Designing an antibody Fv against human collagen VII

The target is a fibronectin type-III domain of the human collagen alpha-1(VII) chain: APRDLVLSEPSSQSLRVQWTAASGPVTGYKVQYTPLTGLGQPLPSERQEVNVPAGETSVRLRGLRPLTEYQVTVIALYANSIGEAVSGTARTTALE

The starting Fv, with its heavy (HC) and light (LC) chains each numbered sequentially: VH: QVQLVQSGAEVKKPGASVKVSCKASGYIFLINDYNWMRQAPGQGLEWMGWIFPIGGTKTYADKFQGRVTFTLDTSISTAYMELSRLRSDDTAVYYCARAIYKGNGYFLDKWGQGTLVTVSS VL: DVVMTQSPLSLPVTLGQPASISCRSSQSLLKSNGDSSLHWYLQKPGQSPQLLIYLVSKRAWGVPDRFSGSGSGTDFTLKISRVEAEDVGVYYCMQTVQDPATFGQGTKLEIK

Predicted complex (target, then binder):
């Protein structure tokens, strides 16, 4: 599984995601992100994901809502399996 | 190969609780989100809510808020739905389904076989 | 909540003939990228629902190409080019554009 998830550098519509590489023969990563309501409930209709190549351990998520908390999950992918995931939350800034 | 197998039918009295299980096989349980629906006899489908396997974050439809609880046991690849303070109008077939996310949305590609819960005095 | 309205609610069809089922939403299902999260399910008698069409027009794995979906905005259609006996059941549309997800009332397809 990926380790040491860091969510940083928020803007009004983006976040930087970094992690330590998962062990073994990783073929890539899937990064899923979902906005949360003010009460912490996920908005499943707004869930998005990006695929990241195996040699990379960061990605900038774009197209996010301003002033919105996101749950971000990084999943390691292998040829015939997937690894356990790691999650965290971060909040985008206000517009401007 | 991809399957969701639910627990068997239950008969309950008003005021009781029921817990329905949904065991996944043929894929890695954690990668998918799980939805619960119900269908009263002769009626259509009603969405009850959704659970994220990572972090255990849950969304309940407003109608069921306060009476329903979703949980997971990842060690046995199983999702659970518990409905409390049962009433006769909770008689329905309850379904679990896994969500697949593609493009700009999600859909429920595999459903469990359903669990009939009958609430009668 | 987005209300999904299907028509007809009952659809008797002669074997081998085409069938068409309409689904209308109370609000536009169009997302910013032009896609709509509108899906179709078939519930055969005594069975759980099975996915037929996802994202308006994409057929699920194993679904015959006599099934097709189309539409945008608020109006969506499922078509069956030649109805076969195994197509009997109740068809549901479902939107997942807004929370909570909602289903149409169902269309019961029967062979005359």
């Amino acid at each position: 599984a990926p380790r040491d998830l860091v969510l940083s550098e928020p803007s009004s519509q983006s976040l930087r995601v970094q992690w330590t590489a998962a062990s073994g023969p990783v073929t890539g990563y899937k990064v899923q992100y979902t906005p949360l309501t003010g009460l912490g409930q996920p908005l499943p209709s707004e869930r998005q994901e990006v695929n990241v190549p195996a040699g990379e351990t960061s990605v900038r998520l774009r197209g996010l809502r301003p002033l919105t908390e996101y749950q971000v999950t990084v999943i390691a992918l292998y040829a015939n399996s997937i690894g356990e995931a790691v999650s965290g939350t971060a909040r985008t800034t206000a517009l401007e | 190969q991809v399957q969701l197998v639910q627990s068997g039918a239950e008969v309950k009295k008003p005021g009781a609780s029921v817990k329905v299980s949904c065991k996944a096989s043929g894929y890695i349980f954690l990668i998918n989100d799980y939805n619960w629906m119900r269908q009263a006899p002769g009626q259509g489908l009603e969405w009850m809510g959704w659970i994220f396997p990572i972090g255990g974050t849950k969304t309940y439809a407003d109608k069921f808020q306060g009476r329903v609880t979703f949980t997971l046991d990842t060690s046995i690849s199983t999702a659970y739905m518990e409905l409390s303070r049962l009433r006769s109008d909770d008689t329905a077939v309850y379904y679990c389904a896994r969500a697949i996310y593609k493009g700009n949305g999600y859909f429920l590609d595999k459903w469990g076989q359903g669990t009939l819960v009958t609430v009668s005095s | 909540d987005v209300v999904m309205t299907q028509s007809p609610l009952s659809l008797p069809v002669t074997l081998g003939q085409p069938a068409s089922i309409s689904c209308r939403s109370s609000q536009s299902l169009l997302k910013s990228n032009g896609d709509s999260s509108l899906h179709w399910y078939l519930q055969k008698p005594g069975q759980s629902p099975q996915l037929l069409i996802y994202l308006v027009s994409k057929r699920a794995w194993g679904v015959p190409d006599r099934f097709s979906g189309s539409g945008s905005g608020t109006d969506f259609t499922l078509k069956i080019s030649r109805v076969e006996a195994e197509d009997v059941g109740v068809y549901y549309c479902m939107q997942t554009v807004q929370d909570p997800a909602t289903f149409g009332q169902g269309t019961k397809l029967e062979i005359k």

Every structure and binding outcome we discuss is a computed prediction, not a measurement.

1. If we make LC Asp99Phe in CDR-L3, the antibody is predicted to bind worse than the starting design, our first incumbent. The aspartate lies against the target's Leu43, Pro44 and Ser45, and hydrogen-bonds to both the backbone and side chain of Ser45. The mutant cannot be placed reliably, but a phenyl ring offers no such bonds, which is a likely reason for the loss. We keep the starting design.

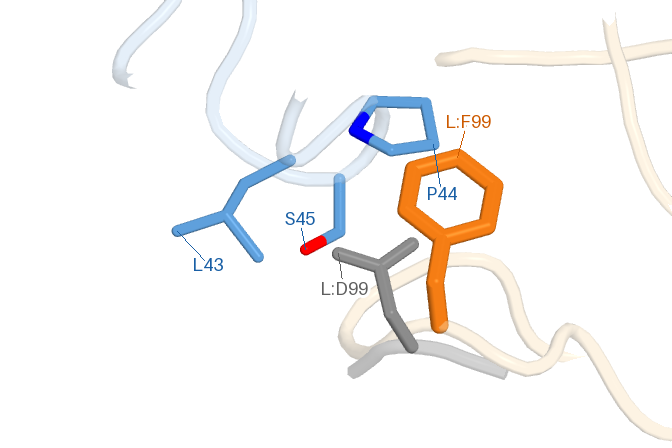
LC Asp99Phe is overlaid on the earlier pose, with the old side chain gray, the new one orange, and target Leu43, Pro44 and Ser45 blue. Throughout, dashed lines are the polar contacts of just the one model drawn; only those that persist from model to model count as bonds in the text.

2. The HC Thr57Val/Thr59Gln/Tyr106Trp variant, built from the incumbent, is the weaker binder in prediction. In the incumbent's CDR-H2, HC Thr57 rests on target Pro42 and HC Thr59 hydrogen-bonds to that proline's backbone, while HC Tyr106 in CDR-H3 covers target Pro44 and Ser45. The mutations may upset the fit around this loop, but without a dependable pose we cannot say how. We drop them.

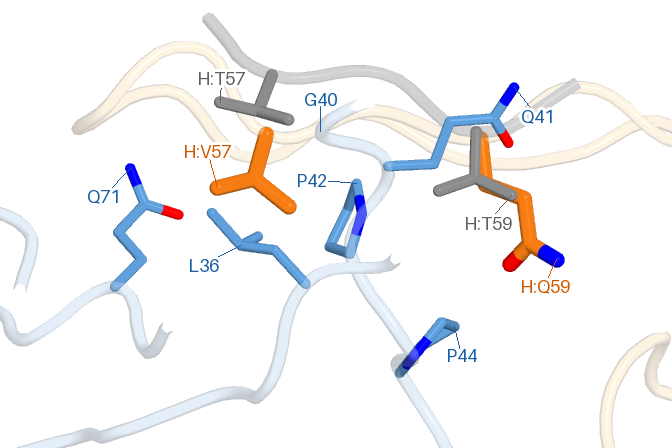
HC Thr57Val/Thr59Gln is overlaid on the earlier pose near target Gln41, Pro42, Pro44 and Gln71.

3. As a result of HC Tyr101Ile with LC Thr96Ser/Gln98Lys, predicted affinity decreases. HC Tyr101 in CDR-H3 lies against target Arg47 and Glu49, whereas the two CDR-L3 residues only graze target Ser45. The new contacts are uncertain and no single mutation can be blamed. The incumbent stays.

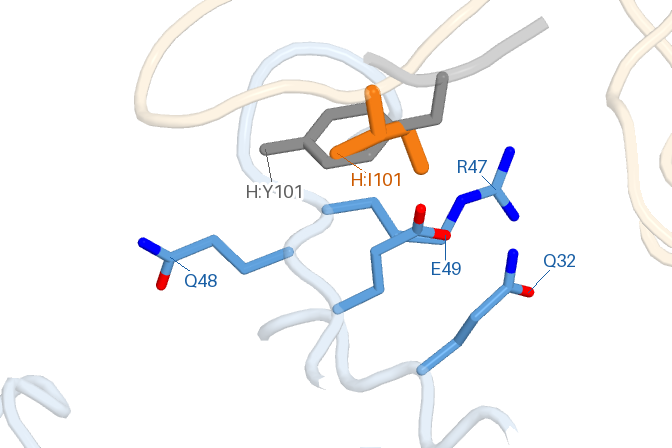
HC Tyr101Ile is shown with target Gln32, Arg47, Gln48 and Glu49.

4. If LC Lys31Thr is made in CDR-L1, the antibody is expected to bind worse. The lysine hydrogen-bonds to the backbone of target Ser45. We have no trustworthy structure for the mutant, but threonine is much shorter and probably cannot span that distance. We keep the lysine.

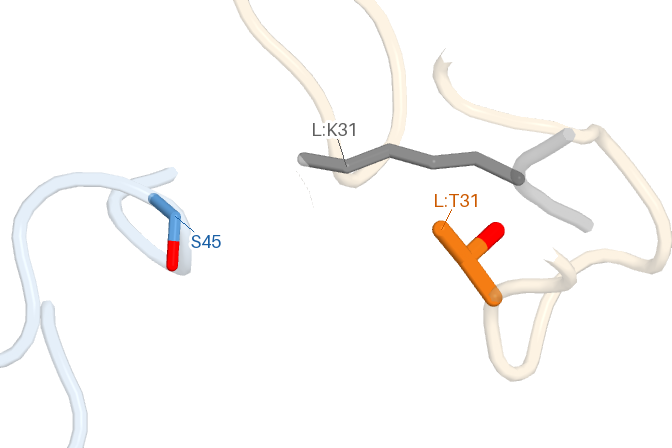
LC Lys31Thr is shown beside target Ser45.

5. The variant combining HC Asn104Gln with LC Ser32Arg/Val97Ala is modelled as a stronger binder than the incumbent. Neither HC Asn104 in CDR-H3 nor LC Ser32 in CDR-L1 has a lasting contact. Their longer replacements just reach the target, the glutamine at Ser45 and Gln48, the arginine at Gln48 and Gly63. Meanwhile, LC position 97 trades a backbone hydrogen bond to target Ser45 for a light touch. HC Thr57 gains packing against target Gln71, and HC Tyr101 loses it against Glu49. These mixed changes do not clearly explain the gain. All three mutations enter the new incumbent.

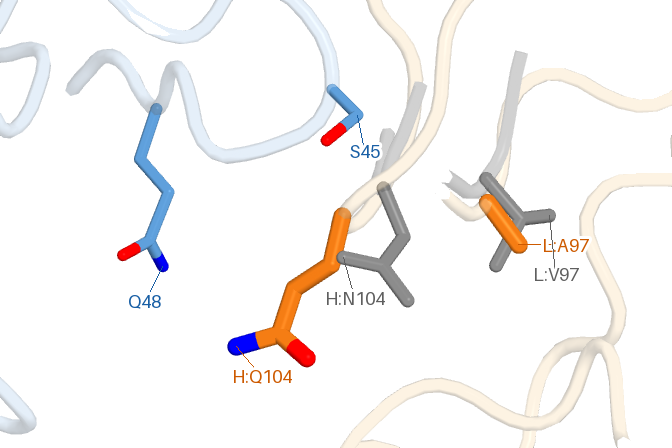
HC Asn104Gln and LC Val97Ala are shown with target Ser45 and Gln48.

6. As a result of HC Ile28Met with LC Asp99Met, computed affinity falls sharply, and we retain the incumbent. HC Ile28 in CDR-H1 sits on target Ser81 and Ile82, and LC Asp99 holds target Ser45. No convincing pose emerges for the mutant. Methionine cannot reproduce the aspartate's hydrogen bonds, an explanation consistent with design 1, though the HC mutation may also contribute.

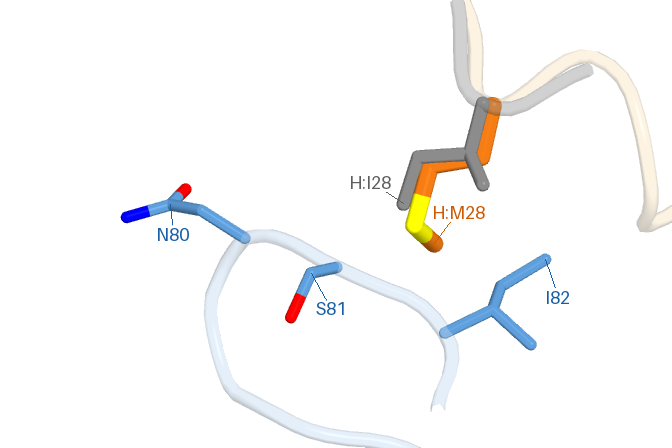
HC Ile28Met is shown with target Asn80, Ser81 and Ile82.

7. If we make HC Phe52Asp in CDR-H2, the antibody is predicted to bind better. The phenylalanine leans on target Gln32 and Arg47, whereas the aspartate forms a salt bridge with Arg47, which already pairs with HC Asp33 in the starting design. Some packing disappears, between HC Ile54 and target Thr73 and Ala85, and between HC Thr57 and target Gln71. Matching the arginine's positive charge appears to outweigh that cost. This design becomes the incumbent.

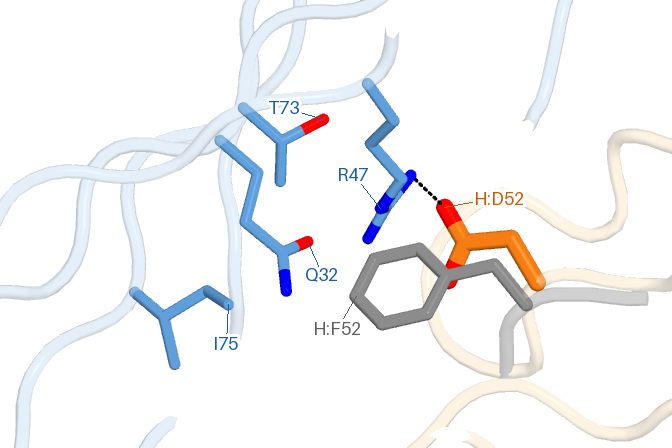
HC Phe52Asp is shown with target Gln32, Arg47, Thr73 and Ile75.

8. The HC Tyr101Phe variant, built from that incumbent, is by far the weaker binder in prediction. In this background the tyrosine contacts target Arg47 and Glu49, and so does the phenylalanine. Only a hydroxyl group is removed, and the contacts do not account for so large an effect. We set the mutation aside.

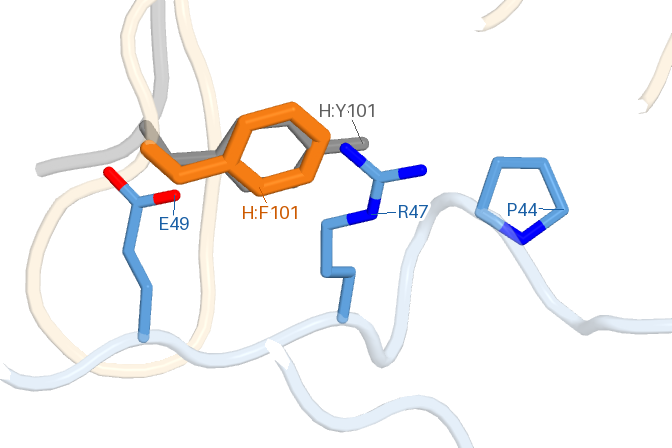
HC Tyr101Phe is shown with target Pro44, Arg47 and Glu49.

9. As a result of HC Leu30Thr with LC Asp99Leu, modelled affinity drops steeply. HC Leu30 in CDR-H1 makes a hydrophobic contact with target Ile82, which the smaller, more polar threonine may serve less well. The mutant's placement is unresolved, but once again a nonpolar residue replaces the aspartate that bonds to target Ser45, a plausible cause. Neither mutation is kept.

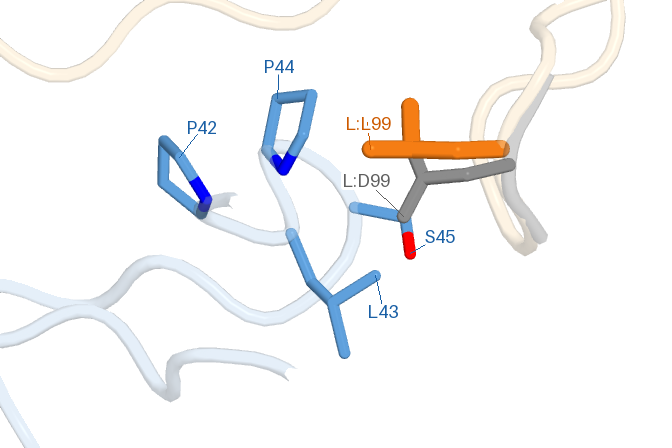
LC Asp99Leu is overlaid on the earlier pose beside target Pro42, Leu43, Pro44 and Ser45.

10. If HC Ile54Phe/Tyr101Gln/Tyr106Lys is made, the antibody is expected to bind far worse. HC Ile54 meets target Ile75, HC Tyr101 meets Arg47 and Glu49, and HC Tyr106 meets Pro44 and Ser45. Exchanging both CDR-H3 rings for flexible polar side chains could cost packing, and the phenylalanine may crowd its site. With no reliable pose, these remain guesses. The incumbent stands.

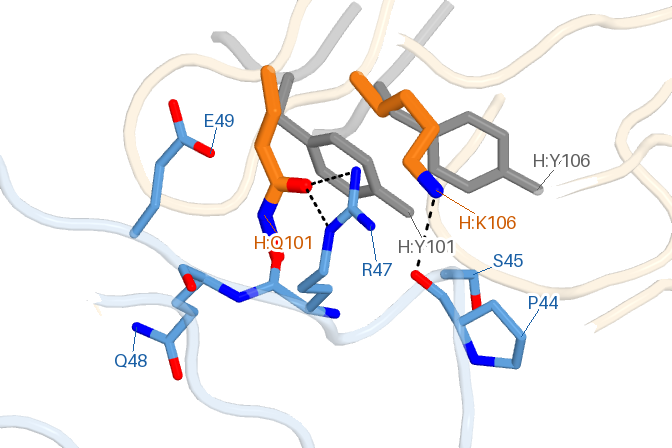
HC Tyr101Gln/Tyr106Lys is shown with target Pro44, Ser45, Arg47, Gln48 and Glu49.

11. The HC Tyr101Ile/Gly105Ser variant is built from the incumbent and is computed to be the stronger binder. The isoleucine preserves contact with target Arg47 and Glu49 and adds Gln48, while HC Asp52 now packs against Arg47 as well as pairing with it. HC position 105 has no persistent contact before or after, though serine could restrain CDR-H3. The same isoleucine appears in design 3, with other partners and the opposite outcome, so we cannot credit it alone. We carry both mutations forward.

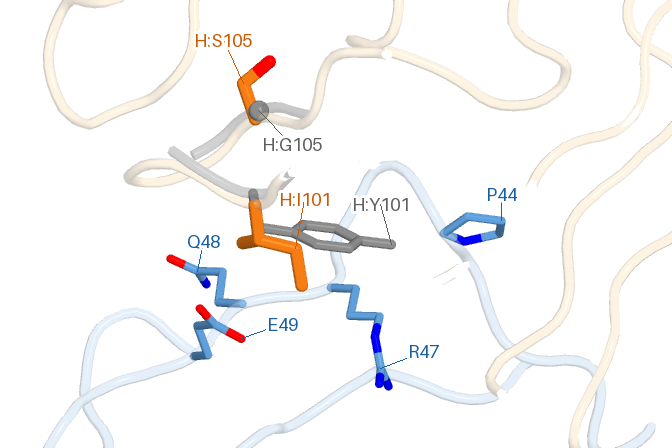
HC Tyr101Ile/Gly105Ser is shown with target Pro44, Arg47, Gln48 and Glu49.

12. As a result of HC Asp52Glu/Ile54Leu/Thr59His, all in CDR-H2, predicted affinity decreases greatly. The glutamate keeps the salt bridge to target Arg47 and adds a hydrogen bond to Gln71. The leucine retains target Ile75 and adds Ala85. The histidine keeps target Pro44 and the backbone bond to Pro42 while adding Gln41, and HC Thr57 gains Pro42. Nothing here explains the loss, so a busier interface need not be a better one. We stay with the incumbent.

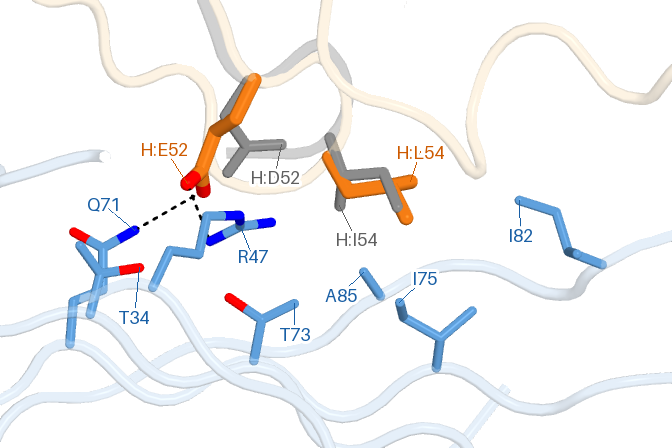
HC Asp52Glu/Ile54Leu is shown with target residues including Arg47, Gln71, Ile75 and Ala85.

13. If we make HC Ile31Leu/Gly55Leu, the antibody is predicted to bind better. In CDR-H1, HC Ile31 contacts target Lys30, and its replacement reaches Ile82 as well. In CDR-H2, HC Gly55 only skims target Gln71, whereas leucine settles against Gln71 and Ser87. HC Thr59 also gains target Gln41, and HC Asp52 loses its packing against Arg47 but keeps the salt bridge. Fuller nonpolar coverage of the target's strands may explain the gain, through either leucine or both. This is our new incumbent.

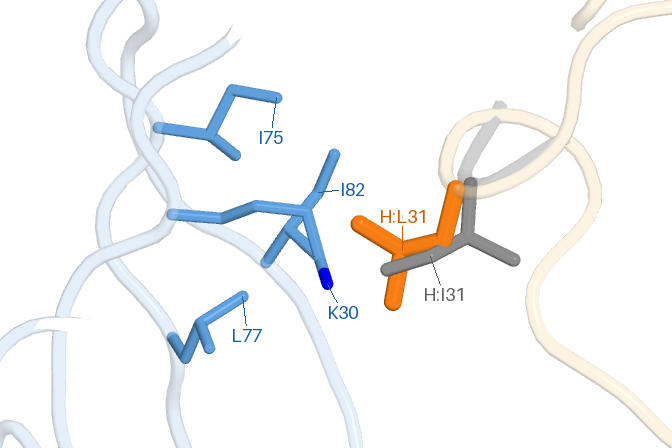
HC Ile31Leu is shown with target Lys30, Ile75, Leu77 and Ile82.

14. The HC Asp33Tyr variant is modelled as a much weaker binder than the incumbent. The CDR-H1 aspartate forms a salt bridge with target Arg47. Tyrosine still lies against that arginine and hydrogen-bonds to it and to target Gln32, but neutral bonds seem a poor substitute for the charge pair. HC Trp50, HC Thr59 and LC Asp99 also lose their packing against target Pro42, Gln41 and Leu43, respectively. We keep the aspartate.

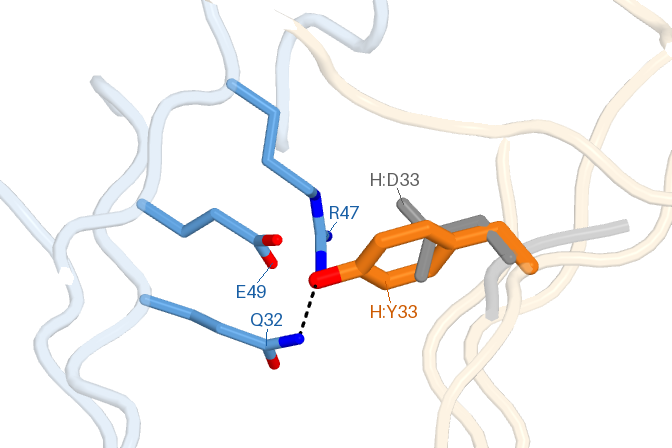
HC Asp33Tyr is shown with target Gln32, Arg47 and Glu49.

15. As a result of HC Thr59Trp/Tyr106Ser, computed affinity falls a long way. The tryptophan still meets target Pro44, but lacks the threonine's contact with Gln41 and its bond to the Pro42 backbone. The small serine gives up the tyrosine's hold on target Pro44 and Ser45. Framework residue HC Trp47 also loses target Pro44, and LC Asp99 loses Leu43. Either mutation could be loosening the grip on this loop, and we keep neither.

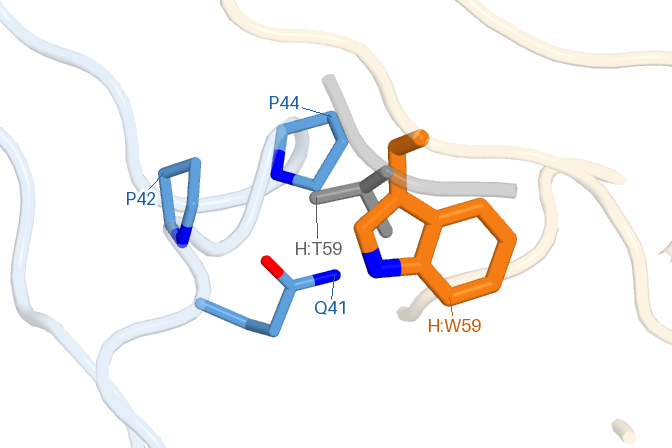
HC Thr59Trp is shown with target Gln41, Pro42 and Pro44.

16. If HC Leu30Tyr is made with LC Arg32Val/Thr96His, the antibody is expected to bind far worse. The tyrosine retains the leucine's contact with target Ile82. The valine loses the arginine's glancing contacts with target Gln13, Gly63, Leu64 and Arg65. The histidine presses against target Pro44 and Ser45, where threonine only brushes Ser45, while HC Thr59 loses Pro44 and HC Tyr106 exchanges Ser45 for Arg47. The histidine may be displacing its neighbours, although its effect is not isolated. The incumbent is unchanged.

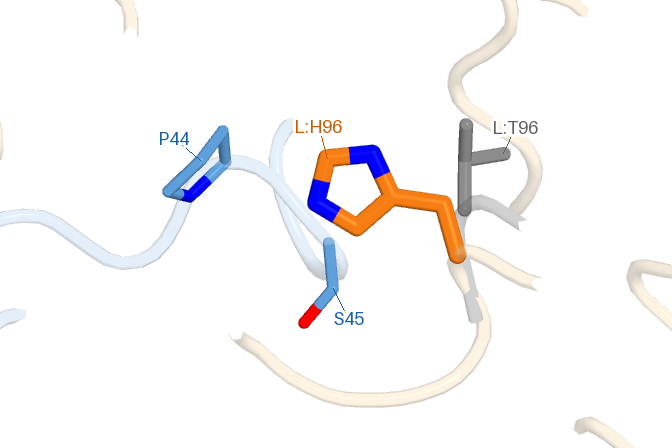
LC Thr96His is shown with target Pro44 and Ser45.

The best design overall is design 13, predicted to bind far better than the start, with a confidently modelled interface. It carries HC Ile31Leu/Phe52Asp/Gly55Leu/Tyr101Ile/Asn104Gln/Gly105Ser and LC Ser32Arg/Val97Ala.

Its sequence is: VH: QVQLVQSGAEVKKPGASVKVSCKASGYIFLLNDYNWMRQAPGQGLEWMGWIDPILGTKTYADKFQGRVTFTLDTSISTAYMELSRLRSDDTAVYYCARAIIKGQSYFLDKWGQGTLVTVSS VL: DVVMTQSPLSLPVTLGQPASISCRSSQSLLKRNGDSSLHWYLQKPGQSPQLLIYLVSKRAWGVPDRFSGSGSGTDFTLKISRVEAEDVGVYYCMQTAQDPATFGQGTKLEIK

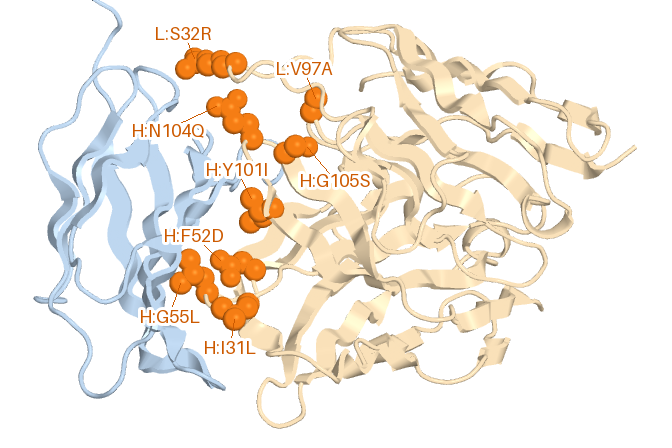
The whole final complex shows the target in pale blue and the binder in pale orange, with side chains that differ from the start as orange spheres.

So what does this target want? At its Arg47, the predictions favor negative charge from aspartates at HC 33 and 52, with HC Trp50 and Ile101 packed alongside. Along its loop from Gln41 to Glu46, they favor hydrogen bonding by LC Asp99, the compact HC Thr59 and the long LC Lys31, which also forms a salt bridge with target Glu46 in the final model. HC Tyr106 supplies aromatic cover there. Over the target's strands, around Gln71, Ile75 and Ile82, the favored design uses aliphatic side chains at HC 28, 30, 31, 54 and 55.

The predictions argue against nonpolar residues at LC 99, a short side chain at LC 31, tyrosine at HC 33 and phenylalanine at HC 101. Designs that enlarge HC Thr59 or replace HC Tyr106 also fare worse, though those mutations always come with others. In these models, extra contacts are no guarantee of improvement, and the favored designs preserve the charge pairing at target Arg47 and the side-chain hydrogen bonds to the loop.